Side-chain swaps in a minibinder against a Brevundimonas TIGR03067 domain-containing protein

The surface that the binder covered on its target, a TIGR03067 domain-containing protein from Brevundimonas, consisted of strands bearing mostly hydrophobic side chains and of loops rich in glycine, proline and polar residues. All structures and effects on binding described here were computed, and none was measured.

Target sequence: MFASIIASVALALATPPNFQDASRDISAKHEQAPLAGRWTGVMGLGDTEHPINLWFDPDERAGRFQIIGLTSDRNPIQSVTRRGDIVTFTLPSNPVHEFRGTINGARLTGTVRIGGSSNRFSVQRVR

Starting minibinder, 63 residues: DERAFLRFFYDLMRNLRRLLRRLARGAANGDDDDDDDAREIRRRVRPILRYMRFLLRAAARAR

Each variant was made from the best design so far, the incumbent, and compared with it. Residues belong to the binder unless marked as the target's.

L55F+A58L was computed to be unfavorable. Both swaps added hydrophobic bulk to the second helix, but neither the start nor the variant could be placed reliably on the target, so no contacts explained the result.

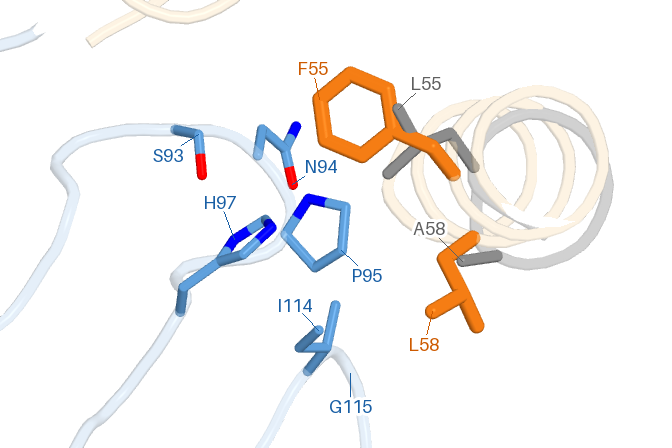
A58L and L55F near target N94, P95 and I114, with the old binder laid onto the new pose, old side chains gray, new ones orange and target residues blue. The close-ups each come from a single predicted structure, whose polar contacts are dashed; some don't hold up in repeat predictions, and the text doesn't count them.

F9Q made the design far more likely to bind, by the model, and gave a new incumbent. The binder now took up a defined position, with Q9 in the first helix lying against target N94 and hydrogen bonding to its backbone. A glutamine amide can make this bond and a phenylalanine ring cannot, which may have helped fix the helix in place.

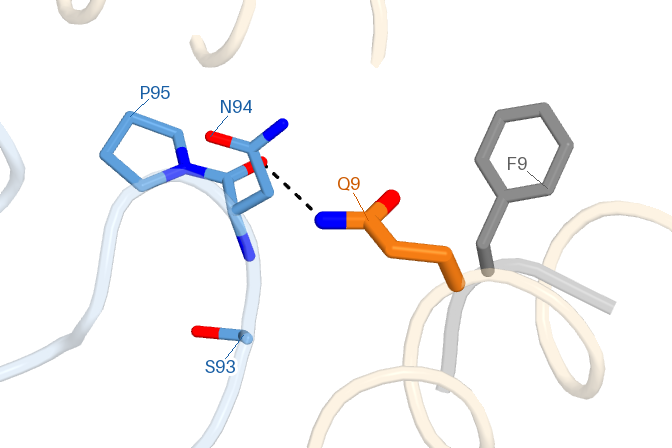
F9Q beside target S93, N94 and P95.

R7W+Q9T+I48F was computed to be roughly neutral and was not kept. Where R7 had only grazed the target, W7 hydrogen bonded to target N75 and the backbone of target R74. F48 reached target G69 as well as L70. The shorter T9 lost target N94, so gains and losses may have cancelled.

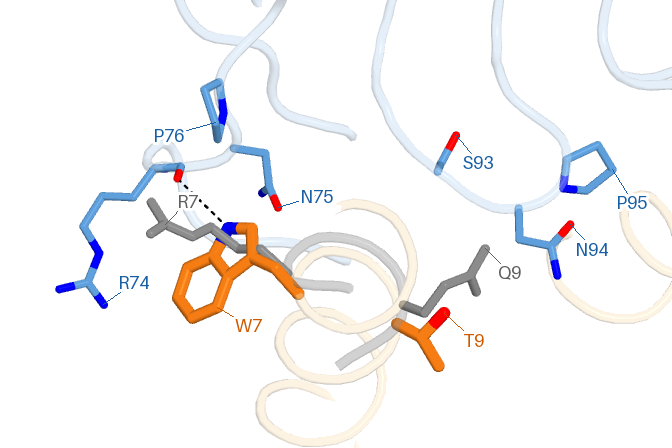
R7W and Q9T with target R74, N75, P76 and N94.

With I48G alone, the design was less likely to bind, by the model. I48 in the second helix had rested against target L70, which glycine scarcely reached. Lost packing or glycine's weak helix preference may have been costly in this background, although Y51 gained contact with target M43.

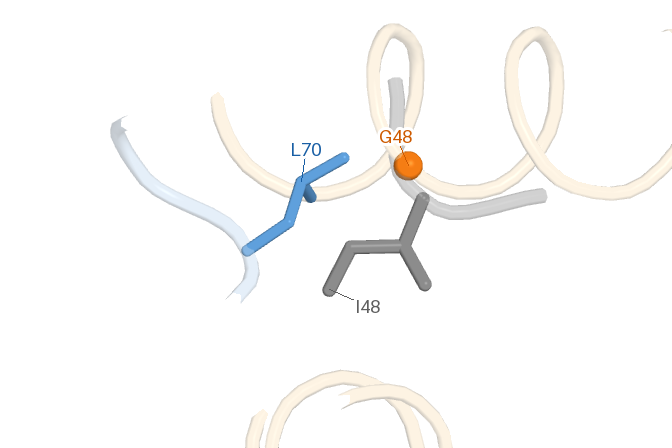
I48G next to target L70.

F5Y+F54M+A59V came out unfavorable in the computation. F5, in the loop before the first helix, had contacted target P92, S93 and N94, whereas Y5 held only the serine. M54 kept target L45 but gave up target G46, I114 and S117, and V59 met target P95 as alanine had. No single swap could be blamed.

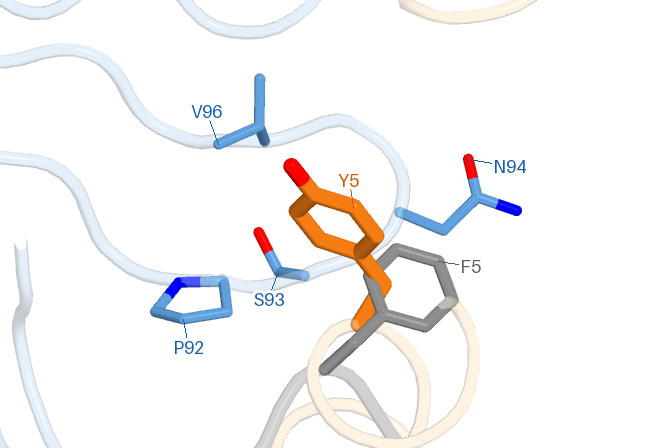
F5Y with target P92, S93, N94 and V96.

The model rated L12A+I48V+F54R far less likely to bind. The binder no longer had a reliable placement. Two side chains that had leaned on target L70 were shortened, and a charge replaced the ring beside target L45 and I114. Weakening both hydrophobic patches at once was a plausible cause.

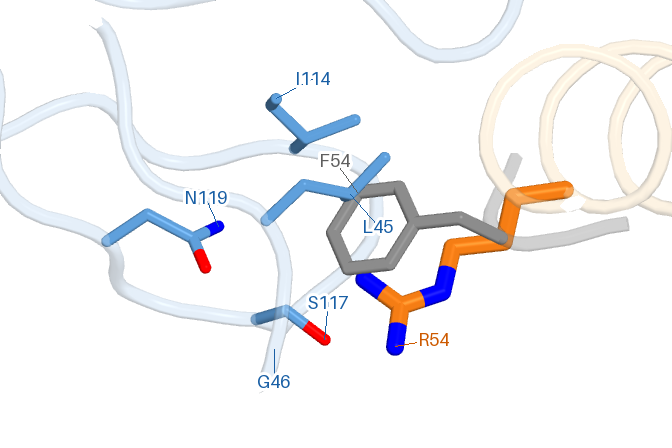
F54R among target L45, G46, I114 and S117.

F5Y by itself left the design about as likely to bind, by the model, and was not carried forward. Tyrosine retained target P92 and S93 and exchanged target N94 for V96. This suggested that the earlier setback with F5Y had come from its companion swaps or from the combination.

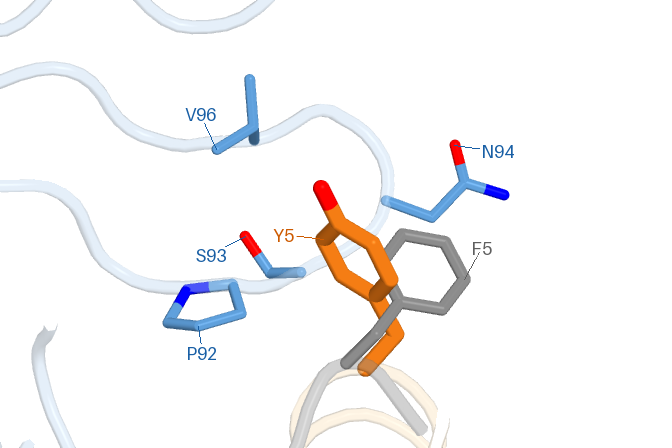
F5Y beside target P92, S93, N94 and V96.

A4P+L6T was computed to be favorable and joined Q9 in the incumbent. L6 had lacked a stable partner, but T6 sat against target P92 and S93 and hydrogen bonded to that proline's backbone. P4 lost alanine's marginal contacts, while R7 settled on target P76. A small polar side chain may have suited this target loop, and proline may have stiffened the binder's own, but the effects were not separated.

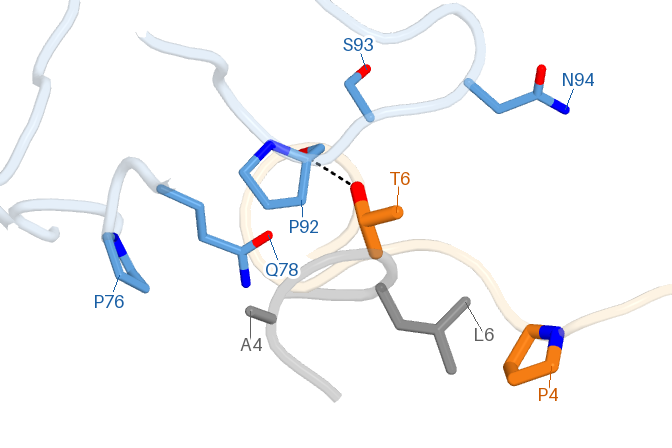
A4P and L6T near target P76, P92 and S93.

F8Y+A59M lowered the modelled likelihood of binding. F8 in the first helix had nestled among target F65, I67, T71, N75 and L91. Y8 hydrogen bonded to the backbone of target N75 and P76, but traded target I67 and T71 for P92 and S93. The hydroxyl may have drawn the ring from its largely hydrophobic seat, although M59, still on target P95, could also have contributed.

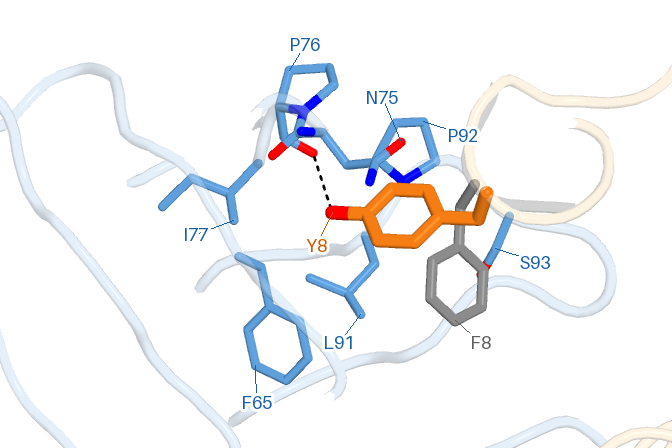
F8Y with target F65, N75, P76 and L91.

P47L+A58Y was more likely to bind, by the model, and became the incumbent. L47 added target H50 to proline's contact with target L70. Y58 lay against target G116 and S117, whereas A58 had touched target I114 and shared a backbone hydrogen bond with target G116. Removing a proline from the second helix probably steadied it, and the larger side chains may have fitted the surface more closely.

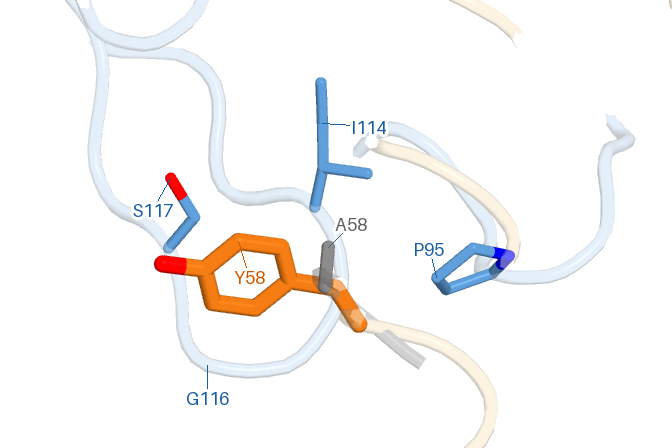
A58Y beside target P95, I114, G116 and S117.

R25A+R50H made little computed difference, and the incumbent stayed. Position 25 had no lasting contact either way. H50 remained on target T48 but lost arginine's salt bridge to target D47, suggesting that this charge pair mattered little.

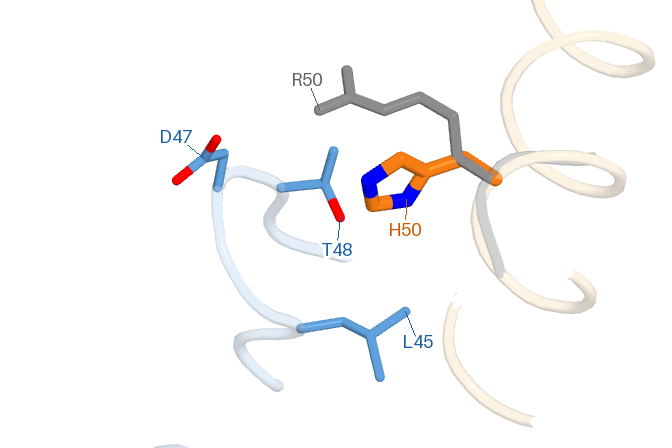
R50H near target L45, D47 and T48.

The computed effect of Q9L+A62Q was unfavorable. Leucine, with no polar group in its side chain, lost both the hydrogen bond and the packing at target N94. Q62 made firmer contact with target G115 than alanine had, which apparently did not compensate.

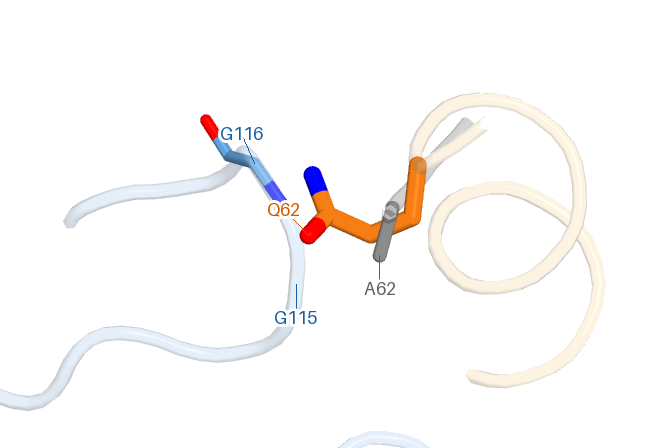
A62Q next to target G115 and G116.

D33P+I48G+F54T was computed to be favorable, and all three swaps were carried forward. Loop position 33 made no stable contact before or after, G48 only brushed target L70, and T54 kept target L45 while losing target I114 and S117. These local changes did not explain the gain. Elsewhere, R7 hydrogen bonded to the backbone of target R74, D11 moved from target D73 to N75, and L55 reached target H97, so the smaller side chains may have let the binder reseat. I48G had been unfavorable alone in an earlier incumbent, so its cost was either offset or dependent on context.

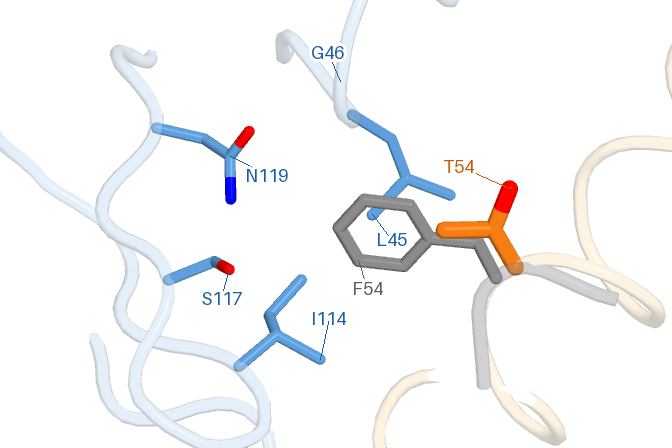
F54T with target L45, I114 and S117.

F8L+R61D left the design less likely to bind, by the model. L8 kept target F65 and N75 and picked up target S93, but lost target I67, T71 and L91. Near the end of the second helix, D61 lost arginine's hydrogen bonds to target S117 and the backbone of target G115. Both replacements probably lacked the reach of the originals, and either could have been responsible.

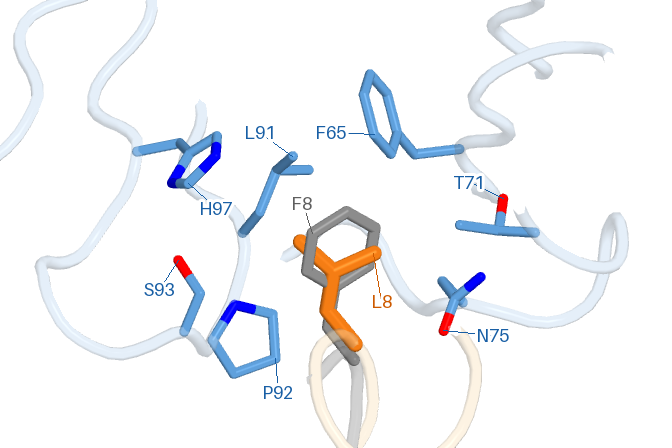
F8L among target F65, T71, N75 and L91.

For L12Y+R44K, the prediction was unfavorable. L12 had spanned target L70 and T71, whereas Y12 touched only the former, and nearby N15 also lost target T71. K44 met target G69 as arginine had. The contacts hinted that the bulky ring fitted this loop poorly, though it was not tested alone.

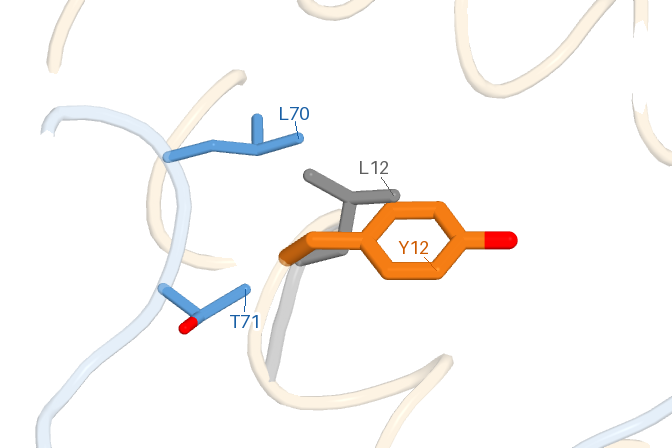
L12Y beside target L70 and T71.

Q9M+L55A was less likely to bind, by the model. Methionine merely skimmed target S93 and N94, without glutamine's hydrogen bond. A55 still touched target P95 but fell short of target H97, and R61 lost its hydrogen bonds to the target. Losses on both helices may have added up.

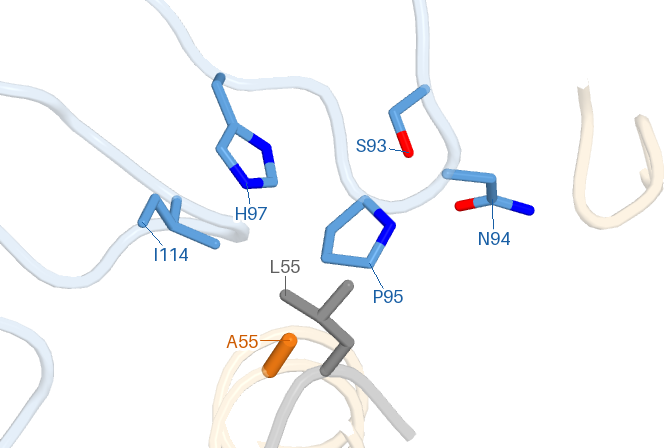
L55A near target P95, H97 and I114.

The best design overall carried A4P+L6T+F9Q+D33P+P47L+I48G+F54T+A58Y. By the model, it was far more likely to bind than the start, and its interface was predicted with confidence.

Final sequence: DERPFTRFQYDLMRNLRRLLRRLARGAANGDDPDDDDAREIRRRVRLGLRYMRTLLRYAARAR

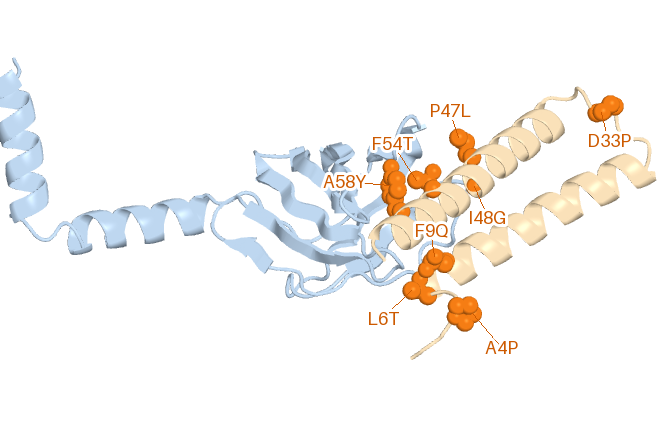
The whole final complex, with the target pale blue, the binder pale orange and side chains that differ from the start as orange spheres.

On the first helix, the predictions favored glutamine at position 9, hydrogen bonded to the backbone of target N94; this was the only gain traced to a single swap. Combined swaps pointed to phenylalanine at 8 among target F65, I67 and L91, leucine at 12 on target L70 and T71, and threonine at 6 by target S93, accompanied by proline at 4. R7 and D11 added hydrogen bonds along the target loop from S72 to N75.

On the second helix, the predictions favored leucine at 47 against target H50 and L70, leucine at 55 and tyrosine at 58 around target P95, and arginine at 61 reaching target G115 and S117. Y51, never swapped, covered target M43, L45, H50 and I67 and hydrogen bonded to target H97. Small residues at 48 and 54 were favored only together with P33, and the salt bridge to target D47 appeared dispensable. The changes to avoid, judged mostly from combined swaps, were a hydrophobic residue at 9, tyrosine or leucine at 8, alanine or tyrosine at 12, arginine at 54, alanine at 55 and aspartate at 61.